A binder at this site faces a mixed chemical problem: it must cover hydrophobic side chains on a helix while accommodating the acidic and basic residues around them. The target comes from a Bacillaceae heavy-metal cation transporting ATPase, and the binder is a nanobody.

Target sequence: MKEMTIFIKEATSEQPVQTLETILMKMDGIERALVDIEDGEVKITYNENQLSQEQIFLRIKQSGMHPSDGGQ

Starting nanobody: QVQLVESGGGLVQAGGSLRLSCAASGSISSLDVLGWYRQAPGKQRELVAVILRGVYTDYADSVEGRSTISSDNAKNTVYLQLSSLKPEDTAVYYCNAEKFAGNTFVIEEEYWGQGTQVTVSS

Co-folded model of the target and the binder:
């Protein structure tokens, strides 16, 4: 298991967070995601033998959100 | 500065196929994200397909199973192959490229093409 930290501009209110959680929970290899709605910080625990952080990043981007590993 | 020029659009019957090309004025191997977006009249621009660092790909659900993004570093060209075309695929298709700051996911540079029209008739 590994953890990645990303910032998602949209993950600062309830509805985008629910959307994000739905997207991530459909991905095989995601253990959990913890969202801090005050700044959009998301800590994702995943199985590195099933998923890479690049695949997680692209899936979030594909959903129409704006992921970054730097604070925005 | 990188310029992106799309080609390969046109009028196609439903069930047909197209290959879109995006020629870059510079090396695409130095870019991190290469992608195709589309925008139908009255709709927001949506991501169709994306390739990260030549390895990781993802596709919109609406084209999953009938689209392929690829790149050719020697020709500095990105391709989108679409098959089993539907009238709903009618849109202007845009090539997009992004460069990240170092080994991050922070966009430092972003480039867009002018678009190529794809029209799918029934």
């Amino acid at each position: 298991m590994k953890e990645m930290t990303i910032f998602i501009k949209e993950a600062t209110s309830e509805q985008p967070v629910q959307t994000l959680e739905t997207i991530l929970m459909k991905m095989d290899g995601i253990e959990r995601a913890l969202v801090d709605i005050e700044d959009g910080e998301v800590k994702i625990t995943y199985n590195e033998n099933q998923l890479s952080q690049e695949q997680i990043f692209l899936r979030i981007k594909q959903s129409g959100m704006h992921p970054s590993d730097g604070g925005q | 500065q990188v310029q992106l020029v799309e080609s390969g659009g046109g009028l196609v019957q439903a069930g047909g196929s197209l290959r879109l090309s995006c020629a870059a004025s510079g090396s695409i191997s130095s870019l991190d994200v290469l992608g195709w977006y589309r925008q139908a009249p009255g709709k927001q621009r949506e991501l169709v397909a994306v390739i990260l660092r030549g390895v990781y790909t993802d596709y919109a659900d609406s084209v999953e199973g009938r689209s392929t993004i690829s790149s050719d570093n020697a020709k500095n060209t990105v391709y989108l192959q679409l098959s089993s075309l539907k009238p709903e695929d009618t849109a202007v298709y845009y090539c997009n490229a992004e460069k990240f700051a170092g080994n991050t996911f922070v966009i430092e540079e972003e480039y867009w093409g002018q678009g190529t029209q794809v029209t799918v008739s029934s």

Every structure and every effect on binding described here comes from computation, not experiment. Numbering is sequential along each chain and follows no antibody scheme.

Initially, the nanobody's CDR2 residues V50 and L52 cover target L58, while CDR3 residues F100 and F105 meet target F57. Binder D58 and E98 form salt bridges with target R59 and K61, respectively. Each round alters the parent sequence, the best design so far. Residues belong to the binder unless marked as the target's.

## Round 1: positions 57 and 105

Q: Would T57→D/F105→M tighten or loosen the grip on the target?

A: Loosen it, by prediction. Parent F105 lies against target F57 and D69, while T57 only grazes target L58. The variant has no reliable pose, and the two replacements' effects cannot be separated.

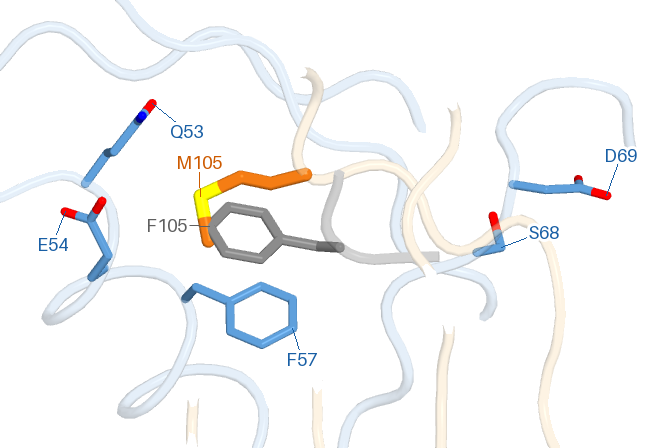
F105→M beside target Q53, E54, F57, S68 and D69, with the old side chain gray, the new one orange and target residues blue. Only one of the repeated predictions is pictured each time, with dashes for its possible hydrogen bonds; the text goes by what most predictions agree on, which may be fewer bonds.

## Round 2: positions 50 and 52

Q: V50→G/L52→Y would impair recognition of the target. True?

A: True, predicted recognition is impaired. Both original side chains cover target L58. Glycine may leave a gap there, but the variant cannot be placed confidently.

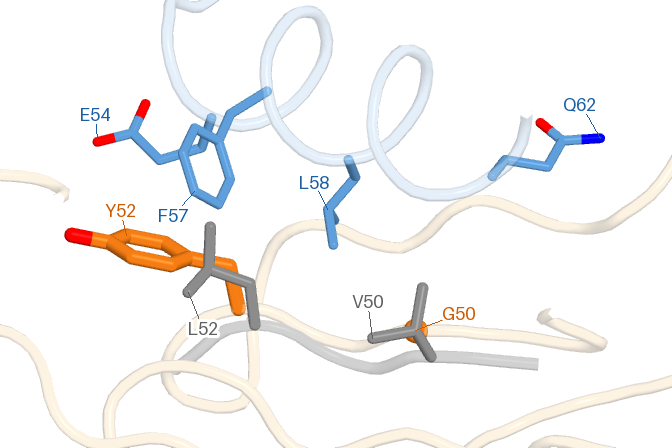
V50→G/L52→Y near target E54, F57, L58 and Q62.

## Round 3: position 53

Q: Is R53→I predicted to give the better binder?

A: No, a far worse one. R53 in CDR2 only brushes target E54. Losing charge attraction might matter, but with the new pose uncertain, contacts do not explain so large a drop.

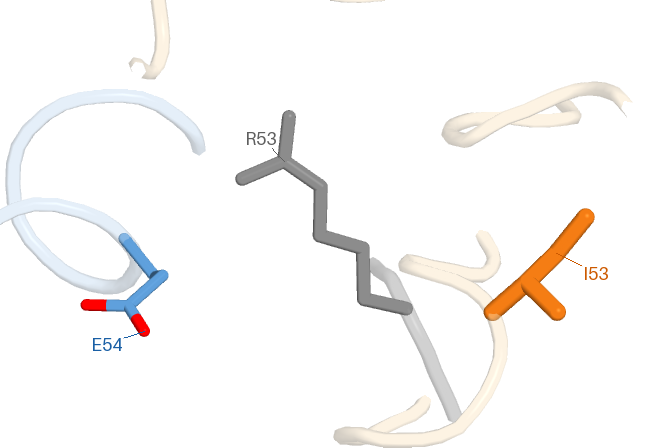
R53→I near target E54.

## Round 4: positions 53 and 100

Q: Does R53→N/F100→W make this a weaker binder?

A: Yes, it is predicted weaker and has no dependable pose. The positive charge near target E54 disappears again, and the ring facing target F57 grows. Either could contribute.

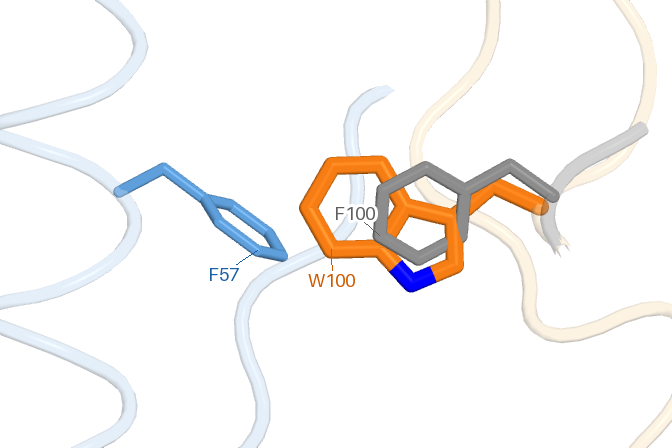
F100→W near target F57, with the variant overlaid on the parent's pose.

## Round 5: position 59

Q: Would Y59→S tighten or loosen the modelled grip?

A: Loosen it. This CDR2 tyrosine scarcely reaches target Q62, and the serine variant's placement is uncertain, so contacts leave the loss unexplained.

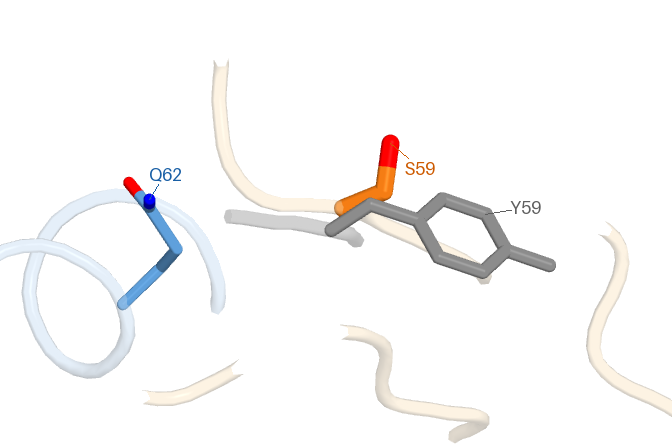
Y59→S near target Q62.

## Round 6: position 105

Q: F105→K would impair recognition. True?

A: True, by prediction. Lysine puts a charge where a ring meets target F57. Although no reliable pose emerges, hydrophobic contact seems more useful here than possible attraction to target D69.

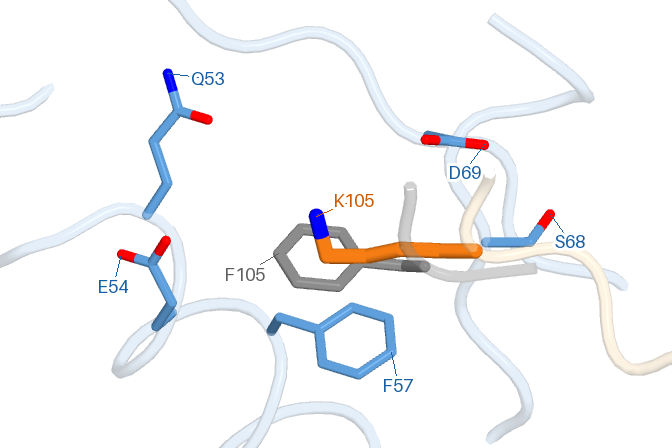
F105→K near target Q53, E54, F57, S68 and D69.

## Round 7: positions 33 and 103

Q: Is V33→I/N103→W predicted to bind better?

A: No, worse. V33 in CDR1 skims target K61, and N103 in CDR3 has no consistent partner. Both replacements add bulk, but without a trustworthy pose the cause is unclear.

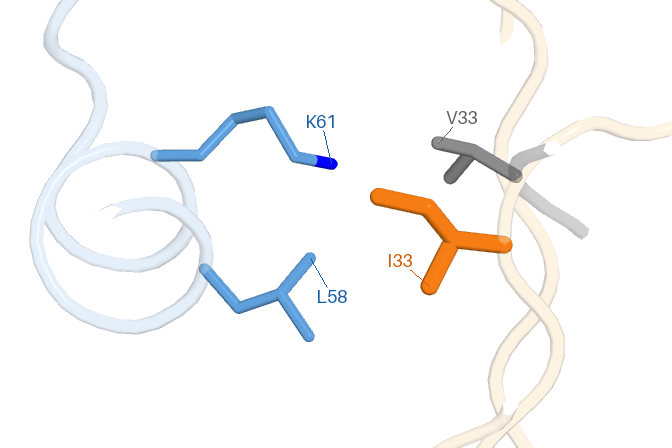
V33→I near target L58 and K61.

## Round 8: positions 52 and 103

Q: Does L52→F/N103→S weaken binding?

A: Yes, computed binding is weaker. L52 rests against target E54 and L58. The variant's pose is unresolved, and the accompanying serine prevents a verdict on the ring alone.

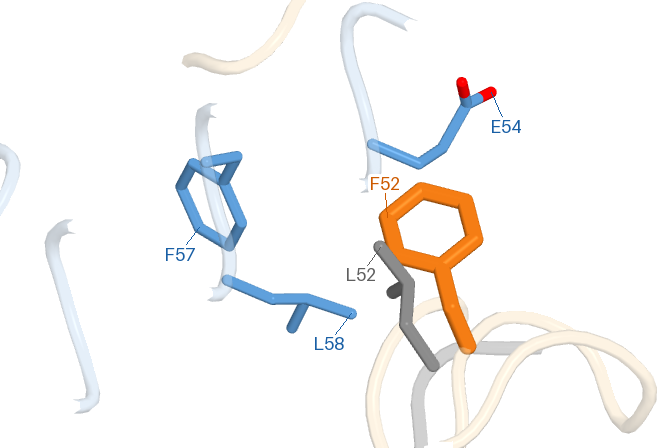
L52→F near target E54, F57 and L58.

## Round 9: position 105

Q: Would F105→Y tighten or loosen the predicted grip?

A: Neither, likely. Tyrosine keeps contact with target F57 and D69, suggesting that the ring is what counts. It adds target S68 but loses the backbone hydrogen bond to target D69, and Y56 releases target S52 and Q55.

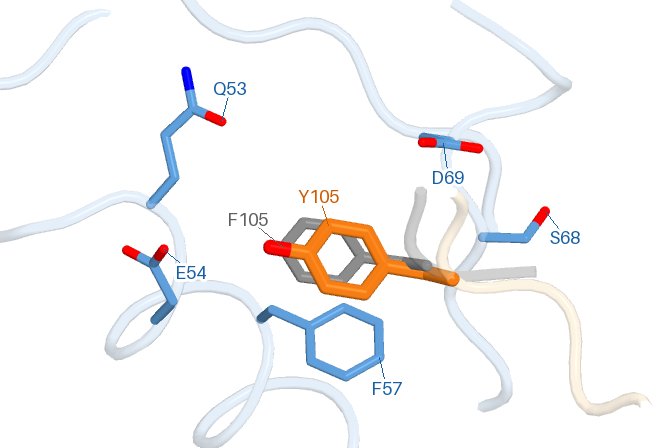
F105→Y near target Q53, E54, F57, S68 and D69.

## Round 10: positions 52 and 59

Q: L52→V/Y59→E would impair recognition. True?

A: Not true; predicted recognition stays about steady. V52 keeps target E54 and L58 and adds target F57, while position 59 remains peripheral. Losses elsewhere, including D58's salt bridge, may offset the new contacts. The starting design remains the parent sequence.

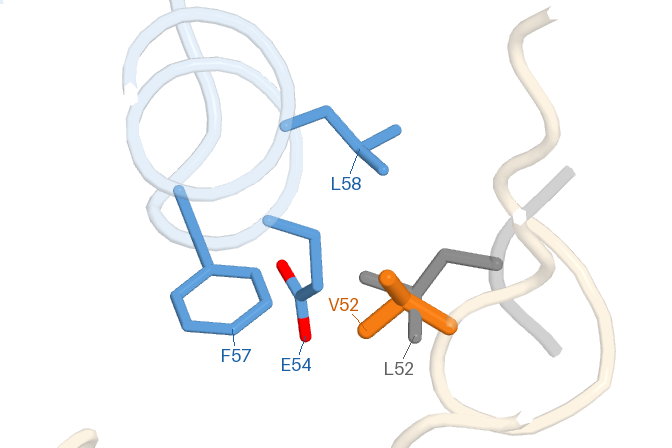
L52→V near target E54, F57 and L58.

## Round 11: position 101

Q: Is A101→R predicted to give the better binder?

A: Yes, far better. This CDR3 alanine has no steady partner, whereas the long, positive arginine forms a salt bridge with target D69, plausibly driving the gain. V33, V50 and F105 also gain contacts with target F57, K61 and M4, respectively, though F105 loses its backbone hydrogen bond. This becomes the parent sequence.

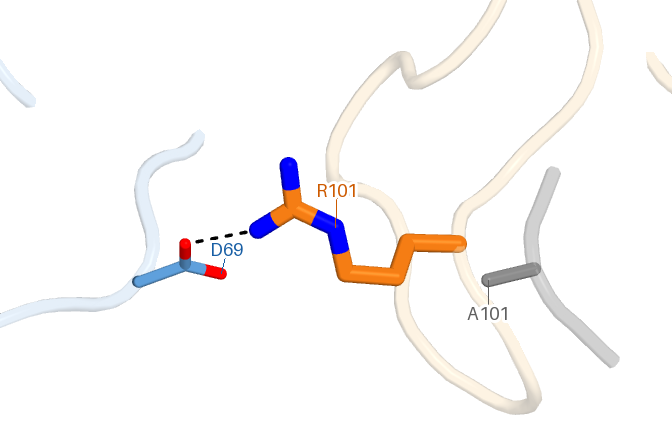
A101→R near target D69.

## Round 12: positions 57 and 58

Q: Does T57→W/D58→N make this a weaker binder?

A: Yes, by prediction. Neutral N58 trades the salt bridge with target R59 for a hydrogen bond to target Q62, while W57 still only grazes target L58. R101's bridge also disappears, so lost charge pairing is a plausible cause.

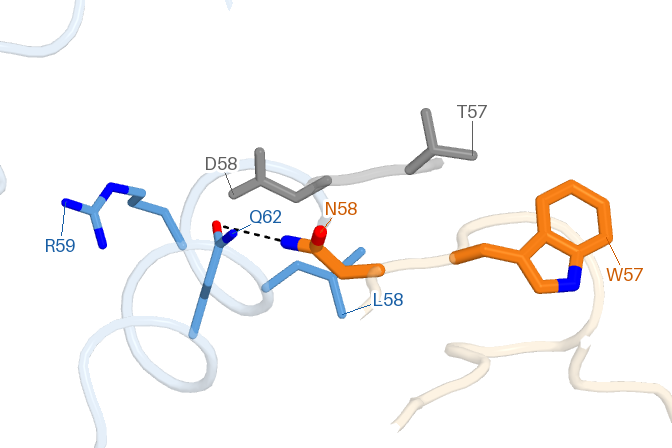
T57→W/D58→N near target L58, R59 and Q62.

## Round 13: position 100

Q: Would F100→V tighten or loosen the modelled grip?

A: Tighten it. Valine gives up contact with target F57, which L52 now reaches, and F105 loses some packing. The smaller residue may let neighbors settle differently, but contacts do not clearly explain the gain. V100 is carried forward.

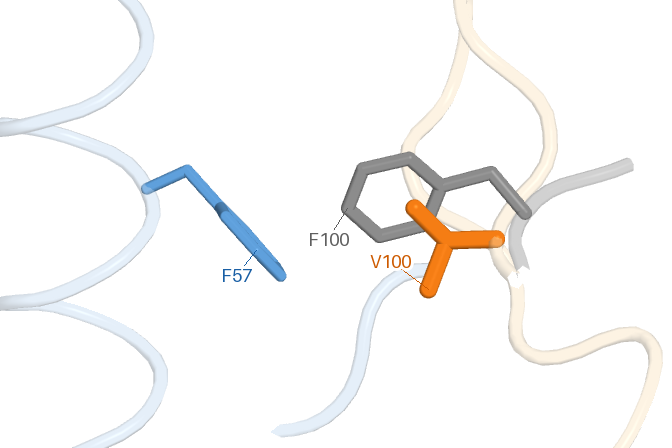
F100→V near target F57.

## Round 14: positions 52 and 107

Q: L52→W/I107→V would impair recognition. True?

A: Not true; recognition is expected to improve. Tryptophan offers a broader surface to the same target residues, E54, F57 and L58, and F105 regains target M4 and I6. Position 107 in CDR3 has no steady contact before or after, but neither replacement is tested alone. Both join the parent sequence.

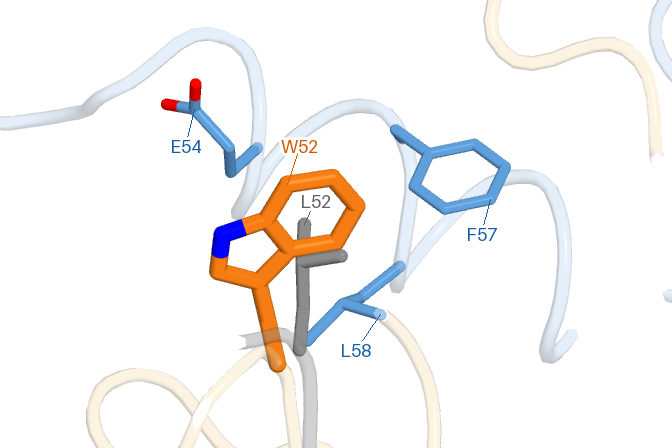
L52→W near target E54, F57 and L58.

## Round 15: positions 98 and 101

Q: Is E98→L/R101→K predicted to bind better?

A: No, far worse. The parent residues pair with target K61 and D69. Leucine cannot form a salt bridge, and lysine keeps the charge with less reach. Either may matter, and no convincing pose emerges.

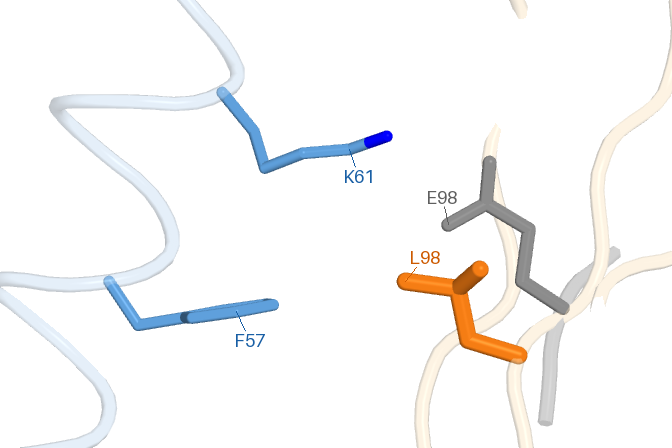
E98→L near target F57 and K61.

## Round 16: positions 98 and 105

Q: Does E98→D/F105→W weaken binding?

A: Yes, predicted binding is weaker. D98 still pairs with target K61, and W105 keeps all of F105's partners. The shorter acid or larger ring may fit less comfortably, but the contacts reveal no cause.

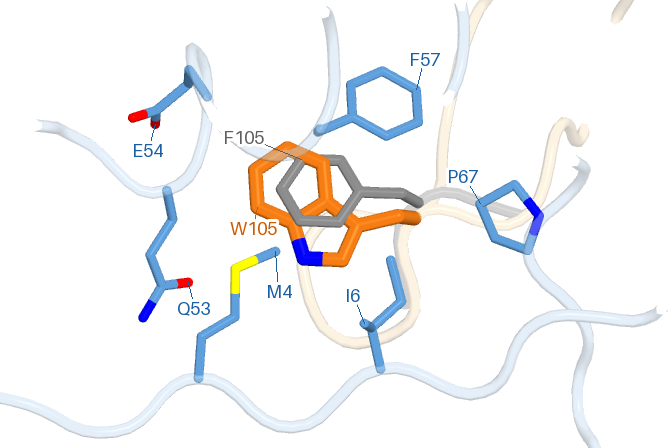
F105→W near target M4, I6, Q53, E54, F57 and P67.

## Round 17: position 56

Q: Would Y56→H tighten or loosen the computed grip?

A: Probably neither. This CDR2 tyrosine lies against target S52, E54 and Q55. Histidine loses target E54 but hydrogen-bonds to target S52, apparently an even trade. The parent sequence keeps Y56.

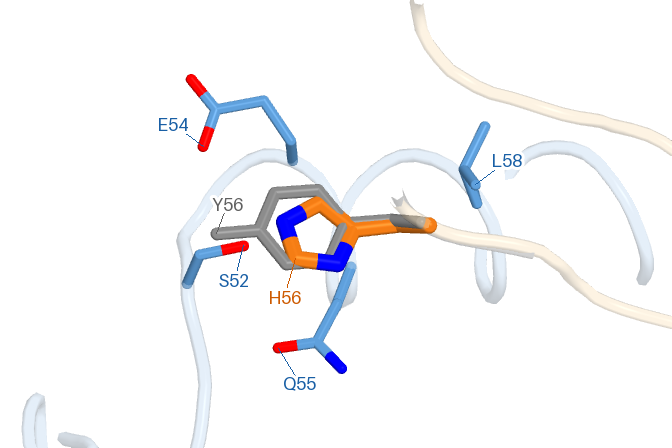
Y56→H near target S52, E54, Q55 and L58.

## Round 18: positions 57 and 105

Q: T57→I/F105→D would impair recognition. True?

A: True, predicted recognition is greatly impaired. T57 is peripheral, but F105 sits among target M4, I6, F57 and P67, where burying a carboxylate should be costly. That remains an inference, given the paired replacements and an uncertain pose.

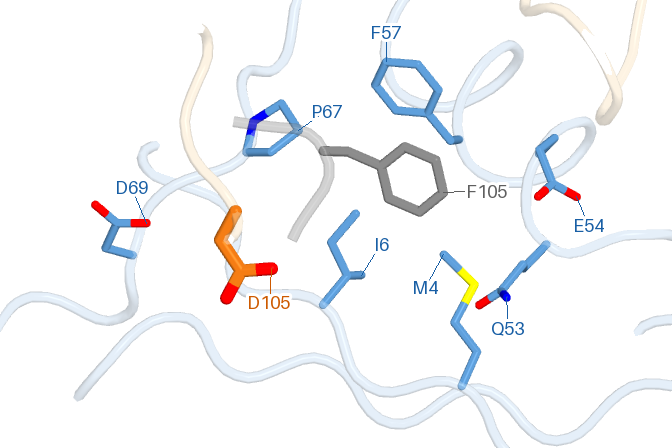
F105→D overlaid on the parent's pose, near target M4, I6, Q53, E54, F57, P67 and D69.

## Round 19: positions 56 and 58

Q: Is Y56→Q/D58→N predicted to give the better binder?

A: No, a far worse one. Q56 hydrogen-bonds to target Q55, and N58 to target Q62 and the backbone of target L58. These bonds apparently cannot replace the ring's packing against target S52 and E54 together with the bridge to target R59.

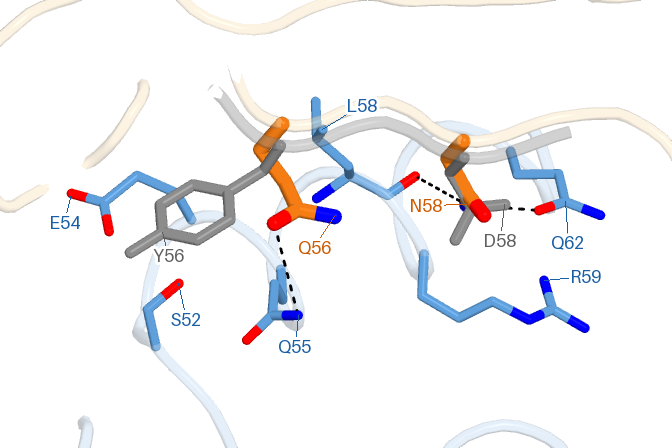
Y56→Q/D58→N near target S52, E54, Q55, L58, R59 and Q62.

## What this target wants

The best design carries L52→W/F100→V/A101→R/I107→V. It has a confidently modelled interface and is predicted to bind far better than the start.

Final sequence: QVQLVESGGGLVQAGGSLRLSCAASGSISSLDVLGWYRQAPGKQRELVAVIWRGVYTDYADSVEGRSTISSDNAKNTVYLQLSSLKPEDTAVYYCNAEKVRGNTFVVEEEYWGQGTQVTVSS

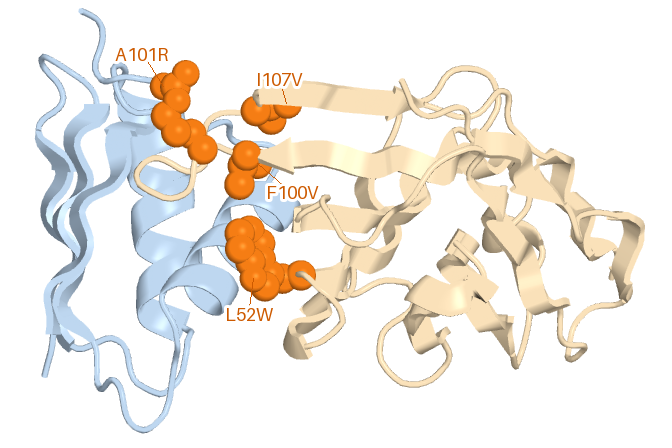
The final complex, with the target pale blue, the binder pale orange and side chains that differ from the start as orange spheres.

The predictions favor a hydrophobic center bordered by complementary charges. V33, V50 and W52 cover the patch around target F57 and L58, while F105 reaches target M4, I6 and P67. Around them, D58, E98 and R101 pair with target R59, K61 and D69, respectively, and arginine at 101 gives the largest gain from a single replacement.

They also favor valine over phenylalanine at 100, and keeping R53 and Y59 despite their light contacts. Position 56 accepts tyrosine or histidine, and 105 accepts phenylalanine or, in the starting design, tyrosine. They argue against charge at 105 and against neutralizing the acids at 58 and 98, although the evidence on those acids comes only from paired replacements.